Engineer: The target is the C2 domain of Copine-C from Dictyostelium discoideum.

Target sequence: VTGKIEISAEEICQTNHHIFLSAEGIGLDKKDLFSSDPYYKIYKTNPNGEQLLVFQSIVIKSNVNPLWPELHMELEKFNGGDMFRELLIEVYDYDSIGAHDLIGITRTTTDAILRGVIEYPLIN

Starting nanobody, numbered sequentially: QVQLVESGGGLVQPGGRLRLSCAASGFTFSLYSMQWYRQSPGTERELVAAITTLRGKTDYGDSVKGRFTISRDNAKTTVYLEMNSLKPEDTATYYCSAHKEVNQYWGRGTQVTVSS

The predicted pose of the binder on its target:
């Protein structure tokens, strides 16, 4: 376990369904965060097993407990309209030179993250 | 076609203040979260402030909390950074950034120098 990511989200319906999602890293591995610049990606898993990148956060410097700004997007783009679609969340350490280091991953669904504030262990 | 143009940088004494502006064009401004980053020679670019799209929630780097304020004017397609109580360590090139989903766009930067 290389840290945790805490997620809370809210669905709002006006003309279309939208999701607002807040994420916080908790106790991210200091060694893997030597450059101290974490960001995260969210993929949705298509029915054919391919993973499509749907969101990439901004980078936050110097923080083992980053609080990323809230994301906002149409739910259809986020999960393809399927609340039980697997979402893969990857957390990286940004490096201006070379490949970014993977801190860890977790998997969830839109249904799960909308039920309340949930901490997910990151596995590397 | 996407353009982010920063302005308002300059030389200022310690304890002084500056207001940076970032004029945006070529995209639907209200759908993007906006950020200010800065970079000094020999360092990595760091997040200074961020503001979300619809709810206007703000976040700040620890070293600038309480001194800097980010705001946006969707009608003018402009994001601002009010910088108060400036210190020599705030000397950097300041970059405006726009982010939506998987895309992030950058301006060319404006120089801020804090020196006596």
């Amino acid at each position: 376990v290389t840290g945790k990511i805490e997620i809370s989200a809210e669905e709002i319906c006006q003309t279309n369904h939208h999701i607002f999602l807040s994420a916080e890293g908790i106790g991210l591995d200091k060694k893997d965060l030597f450059s101290s610049d974490p960001y995260y990606k969210i993929y949705k898993t298509n029915p054919n097993g391919e993973q499509l990148l749907v969101f990439q956060s901004i980078v936050i410097k110097s923080n083992v407990n980053p609080l990323w700004p809230e994301l906002h997007m149409e739910l259809e783009k986020f999960n393809g309209g399927d609340m039980f679609r697997e979402l893969l969340i990857e957390v990286y350490d940004y490096d201006s030179i070379g490949a970014h280091d993977l801190i860890g991953i977790t998997r969830t669904t839109t249904d799960a993250i909308l039920r309340g504030v949930i901490e997910y262990p990151l596995i590397n | 076609q996407v353009q982010l143009v920063e302005s308002g940088g300059g030389l200022v004494q310690p304890g002084g203040r500056l207001r940076l502006s970032c004029a945006a064009s070529g995209f639907t401004f209200s759908l993007y979260s906006m950020q200010w980053y800065r970079q000094s020679p020999g360092t990595e670019r760091e997040l200074v402030a961020a503001i979300t799209t619809l709810r206007g929630k703000t976040d700040y780097g620890d070293s600038v909390k309480g001194r800097f304020t980010i705001s946006r004017d969707n009608a003018k397609t402009t994001v601002y950074l009010e910088m108060n109580s400036l210190k020599p360590e705030d000397t950097a090139t300041y970059y405006c950034s726009a982010h939506k989903e998987v895309n992030q766009y950058w301006g060319r930067g404006t120089q801020v120098t804090v020196s006596s």

Analyst: All structures and outcomes here are computed, and no experiment confirms them.

Engineer: What does R55→W do? In the nanobody's CDR2, R55 forms salt bridges with target E10 and E70 and packs against F20.

Analyst: Predicted binding is much weaker, and no reliable pose emerges. Tryptophan cannot pair with those glutamates, which probably explains the loss.

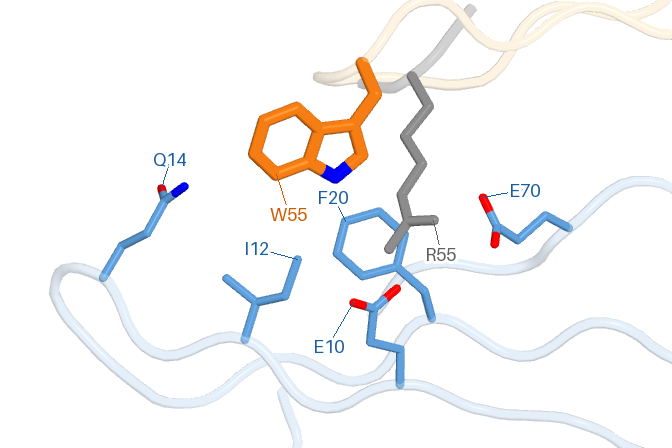
R55→W near target E10, F20 and E70, with the old side chain gray, the new one orange and the target blue. Here and below, any dashes link polar atoms that lie close in one sampled model; the description keeps to bonds found in a majority of the models.

Engineer: And R55→M/E101→Y? E101, in CDR3, shares a backbone hydrogen bond with target Q56, touches M73 and pairs with K77.

Analyst: It scores far below the parent sequence, without a dependable pose. Both swaps remove salt bridges, so either could be responsible.

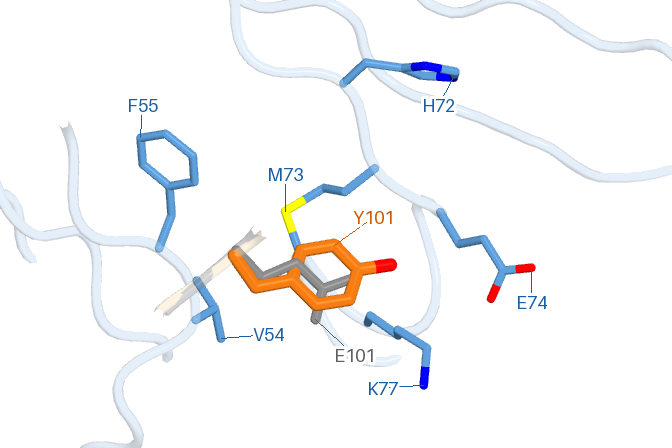
E101→Y beside target M73 and K77.

Engineer: What about D59→M? This CDR2 aspartate only grazes target L67.

Analyst: Predicted binding is stronger, and this becomes the parent sequence. Methionine lies against target L67 and P69, a nonpolar loop patch that likely suits it better than a charge.

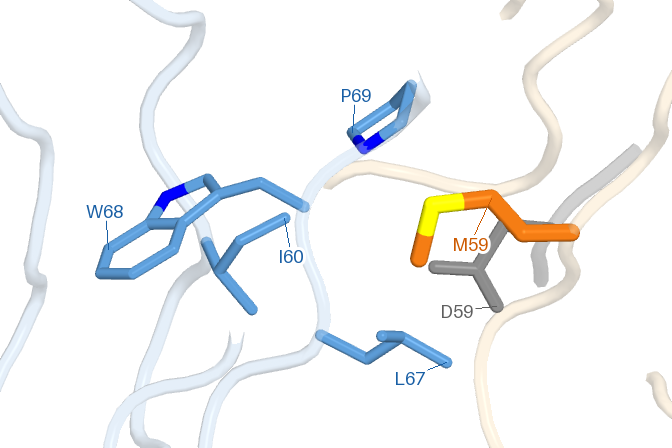
D59→M near target L67, W68 and P69.

Engineer: How about L54→I, where the CDR2 leucine rests on target H72?

Analyst: It scores above the parent sequence and is carried forward. Isoleucine reaches target F20 as well as H72, so its shape may fit those rings better. The nanobody's V102 also picks up target V54.

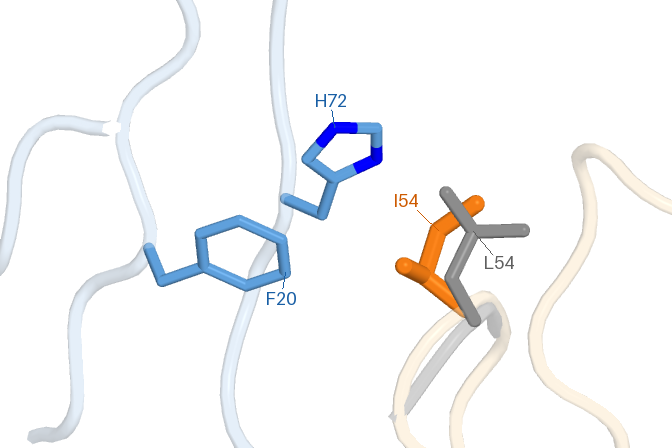
L54→I with target F20 and H72.

Engineer: Next is A50→P/T53→S/E101→S. In CDR2, A50 and T53 just brush target P69 and H72, respectively, while E101 holds Q56, M73 and K77.

Analyst: Predicted binding is far weaker. P50 meets target P69 and S53 hydrogen-bonds to H72. S101 keeps the backbone bond but loses M73 and K77, a plausible cause that this mutant cannot isolate.

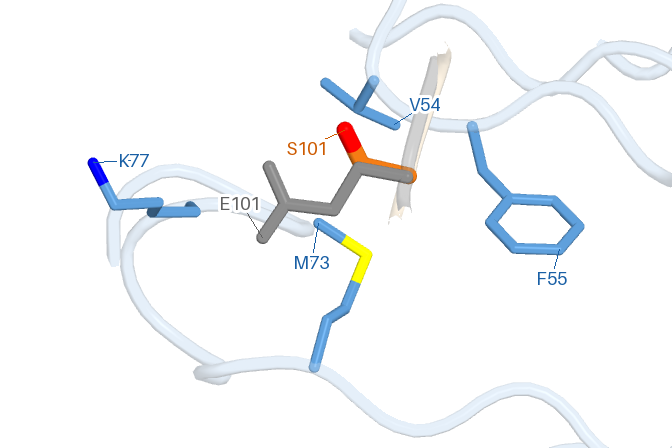
E101→S near target M73 and K77.

Engineer: What of T53→Y/R55→K/Q104→L? T53 and CDR3's Q104 skim target H72 and I58, and R55 bridges E10 and E70.

Analyst: The mutant scores well below the parent sequence, with no trustworthy pose. Lysine keeps the charge but may not span both glutamates, though the other swaps could also matter.

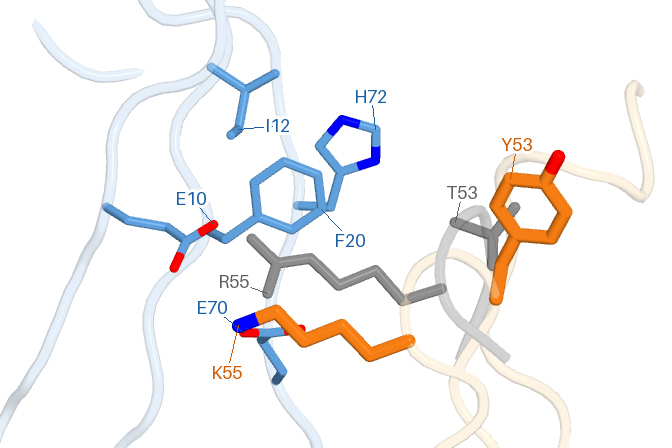
R55→K and T53→Y near target E10, E70 and H72.

Engineer: And H99→R/E101→A? CDR3's H99 contacts target F55, S57 and I58 and hydrogen-bonds to the Q56 backbone, near E101's link to K77.

Analyst: Predicted binding is much weaker, and the placement is uncertain. Arginine may fit the histidine's site poorly, and alanine cannot form the salt bridge, but the effects are inseparable.

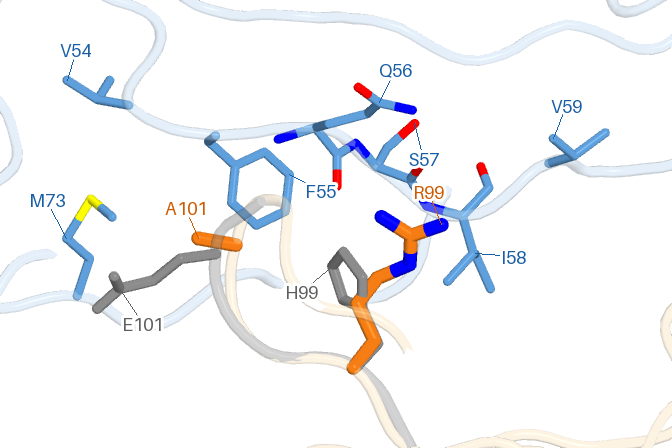
H99→R/E101→A, overlaid on the earlier pose, near target F55, Q56, I58 and M73.

Engineer: What happens with R55→L, at the position touching target E10, E70 and F20?

Analyst: It scores far below the parent sequence. Leucine still touches F20 but forms neither salt bridge, suggesting that nonpolar contact alone is insufficient here.

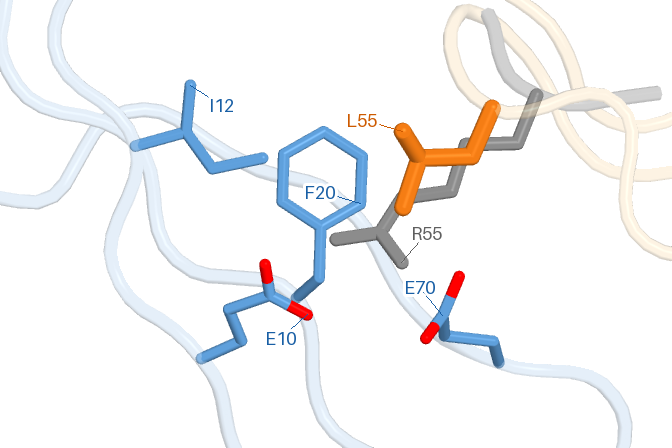
R55→L among target E10, F20 and E70.

Engineer: And H99→N alone, replacing the ring that lies along target F55 to I58?

Analyst: Predicted binding is far weaker, with no convincing pose. Asparagine can hydrogen-bond too, so the ring's shape and packing probably matter.

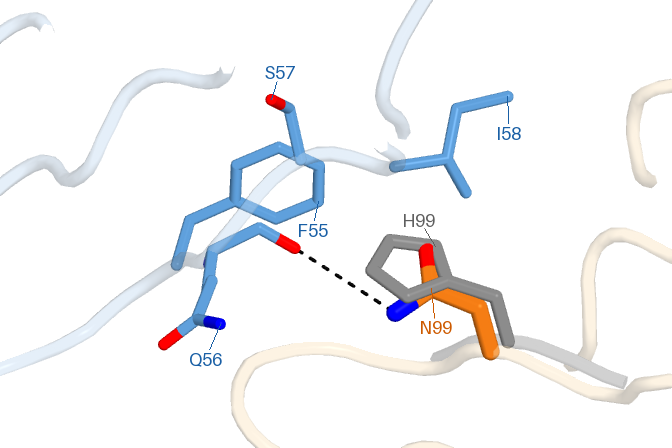
H99→N beside target F55, Q56, S57 and I58.

Engineer: How does V102→I fare? This CDR3 valine sits against target L53, V54 and F55.

Analyst: It scores about level, so valine stays. Isoleucine keeps L53 and F55 but not V54, and its extra carbon apparently adds little.

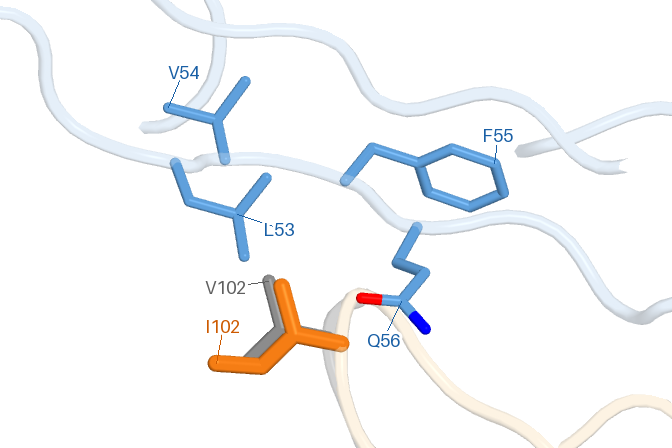
V102→I along target L53, V54 and F55.

Engineer: What about T52→V/K57→T/K100→R? In CDR2, T52 touches target E70 and K57 forms a salt bridge with it. CDR3's K100 sits near the like-charged target K77.

Analyst: Predicted binding is stronger, and all three are kept. V52 contacts target P69 and E70, T57 has no stable partner, and R100 remains near K77. Added nonpolar packing may help, though no swap can be credited alone. The K57 salt bridge is dispensable in this combination.

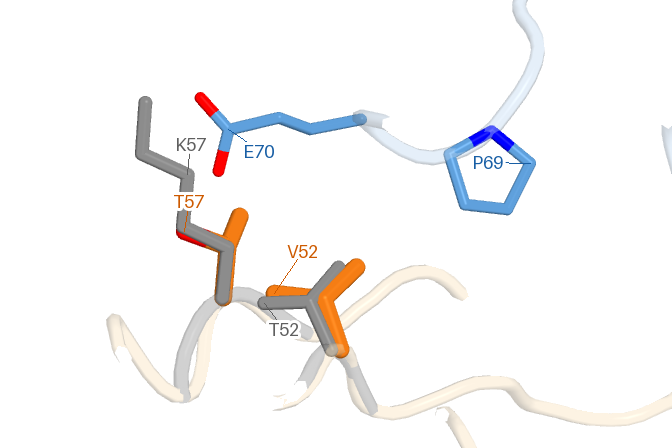
T52→V and K57→T near target P69 and E70.

Engineer: And N103→D, at a CDR3 position with no lasting target contact?

Analyst: Predicted binding is essentially unchanged, and the swap is dropped. Aspartate finds no partner either.

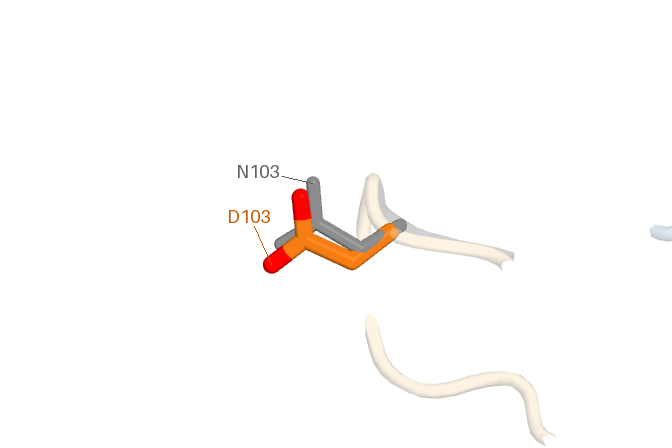
N103→D, with no target residue close enough to show.

Engineer: What does R55→D do to the arginine's site by target E10, E70 and F20?

Analyst: The score falls far below the parent sequence's. Aspartate loses both salt bridges and probably repels E70. Nearby, the nanobody's V52 loses target P69 and I54 loses H72.

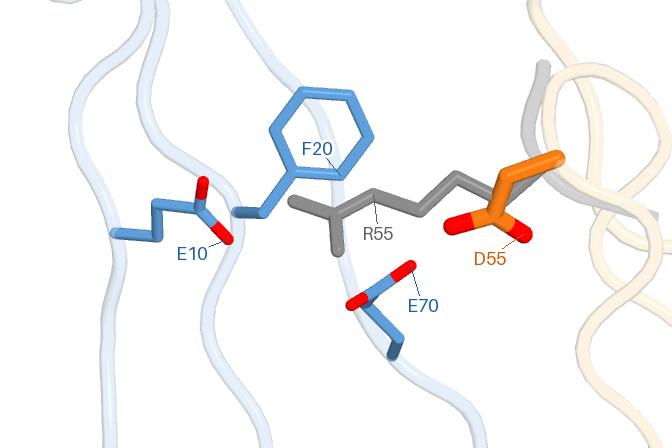
R55→D near target E10, F20 and E70.

Engineer: And E101→L by itself, given the glutamate's contacts with target Q56, M73 and K77?

Analyst: Predicted binding is much weaker, and no pose is credible. Leucine could in principle pack against M73, so the missing charge opposite K77 is the likelier problem.

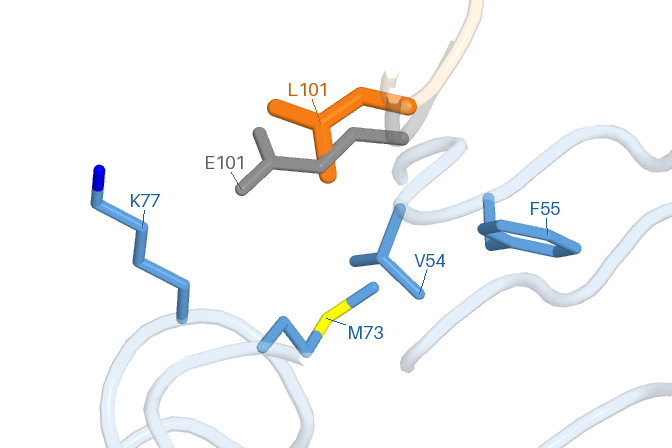
E101→L near target M73 and K77.

Engineer: How about T53→I/I54→W? T53 hardly reaches target H72, and I54 lies on F20 and H72.

Analyst: This scores above the parent sequence and replaces it. I53 makes no steady contact, while W54 covers target H18, F20 and H72. A broad ring plausibly suits that aromatic patch, though the swaps come together. Elsewhere, nanobody A50 and V52 gain target P69 and F20, and E44 pairs with K61, while Q35, Y37 and E46 lose contacts.

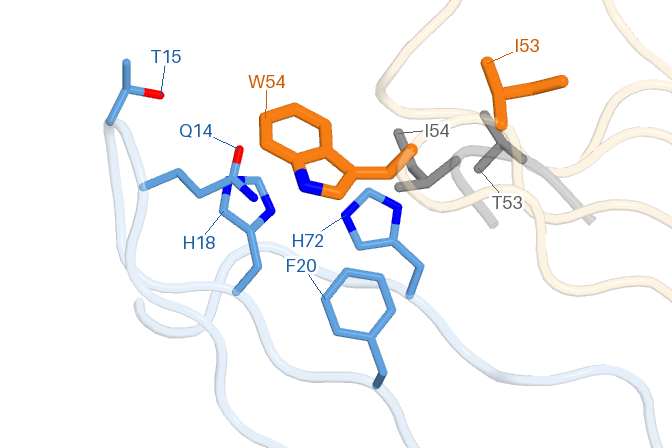
I54→W and T53→I near target H18, F20 and H72.

Engineer: And V52→P? The valine now touches target F20, E70 and H72.

Analyst: Predicted binding is far weaker. Proline holds none of those contacts, and the nanobody's A50, W54 and R55 each lose one, so its rigid backbone may distort CDR2.

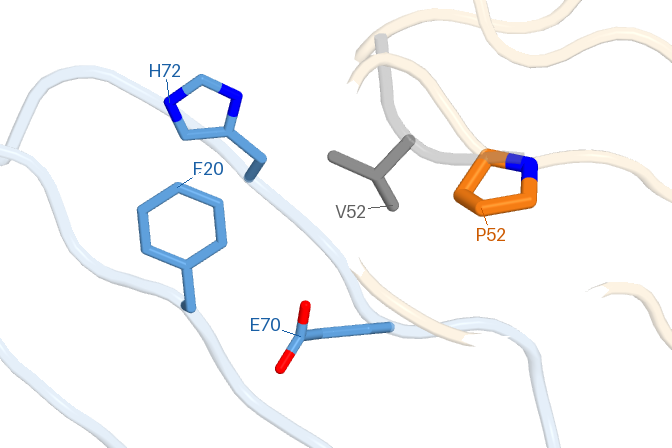
V52→P near target F20, E70 and H72.

Engineer: What about R55→G/R100→F/Q104→N? R55 bridges target E10 and E70 and touches I12 and F20. R100 now pairs with target E74, and Q104 grazes I58.

Analyst: It scores far below the parent sequence, with no settled pose. Losing R55 could be enough, judging by the single swaps there, but R100's salt bridge goes too.

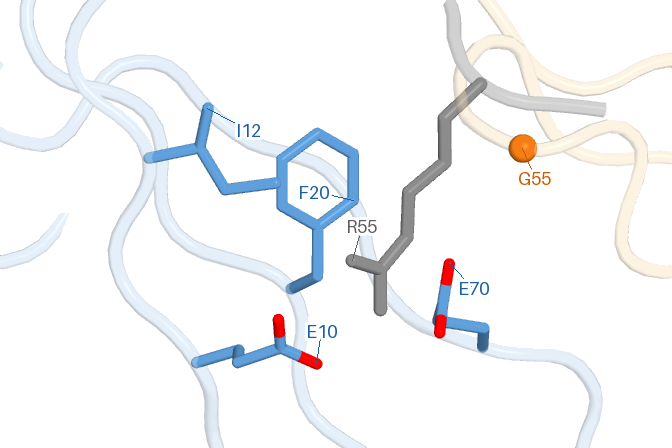
R55→G, overlaid on the earlier pose, near target E10, I12, F20 and E70.

Engineer: How does W54→Y compare, on target H18, F20 and H72?

Analyst: It scores about the same, so tryptophan stays. Tyrosine keeps all three contacts and adds a hydrogen bond to target Q14. Either large aromatic seems to serve.

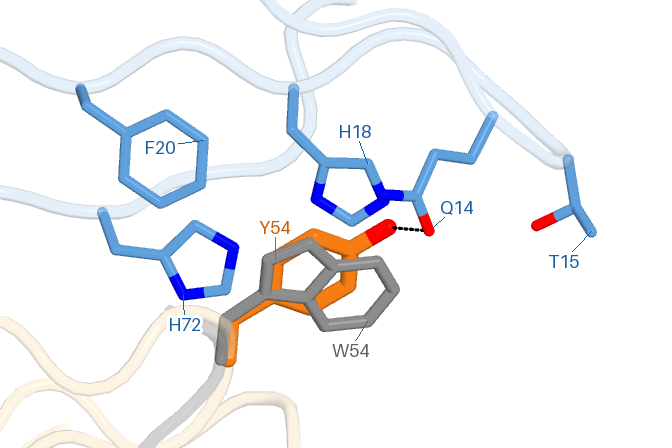
W54→Y near target Q14, H18, F20 and H72.

Engineer: And S30→D, where the CDR1 serine only brushes target H72?

Analyst: Predicted binding hardly changes, and serine is retained. Aspartate stays just as peripheral, probably too distant to matter.

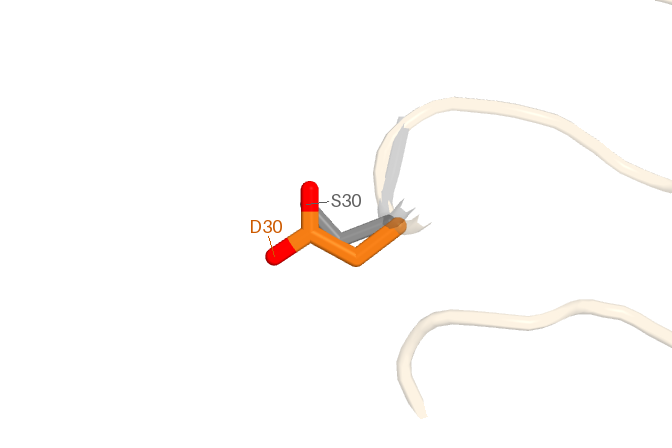
S30→D, with no target residue near enough to draw.

Engineer: Which design is best overall?

Analyst: The one carrying T52→V/T53→I/L54→W/K57→T/D59→M/K100→R. Its predicted binding is much stronger than the starting nanobody's, and its modelled interface is confident.

Final sequence: QVQLVESGGGLVQPGGRLRLSCAASGFTFSLYSMQWYRQSPGTERELVAAIVIWRGTTMYGDSVKGRFTISRDNAKTTVYLEMNSLKPEDTATYYCSAHREVNQYWGRGTQVTVSS

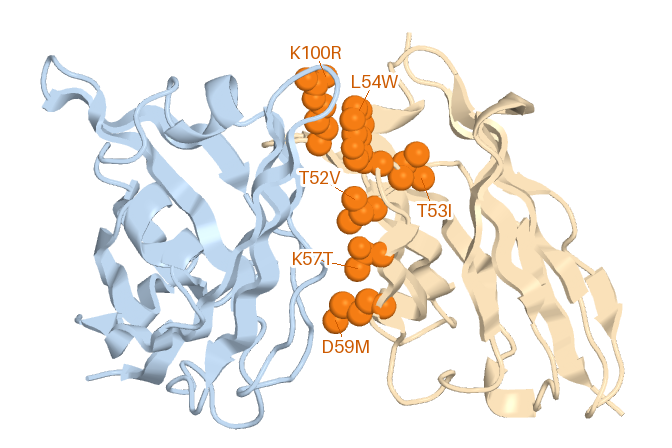
The final complex, with the target pale blue, the nanobody pale orange and changed side chains as orange spheres.

Engineer: So what does this target want from a binder?

Analyst: The predictions favor three anchors on the nanobody: arginine at 55 for target E10 and E70, histidine at 99 against F55, I58 and the Q56 backbone, and glutamate at 101 opposite K77. Every mutant that changes one scores far below its parent sequence.

Around them, the predictions favor nonpolar packing: methionine at 59 on target L67, W68 and P69, tryptophan or tyrosine at 54 over H18, F20 and H72, and valine or isoleucine at 102 on L53 and F55. Valine at 52 and arginine at 100 fit the final interface, though neither is introduced alone.

Avoid trading the charged anchors for hydrophobic side chains, placing an acid at 55 or putting proline at 52. Acids at the peripheral positions 30 and 103 bring no predicted gain.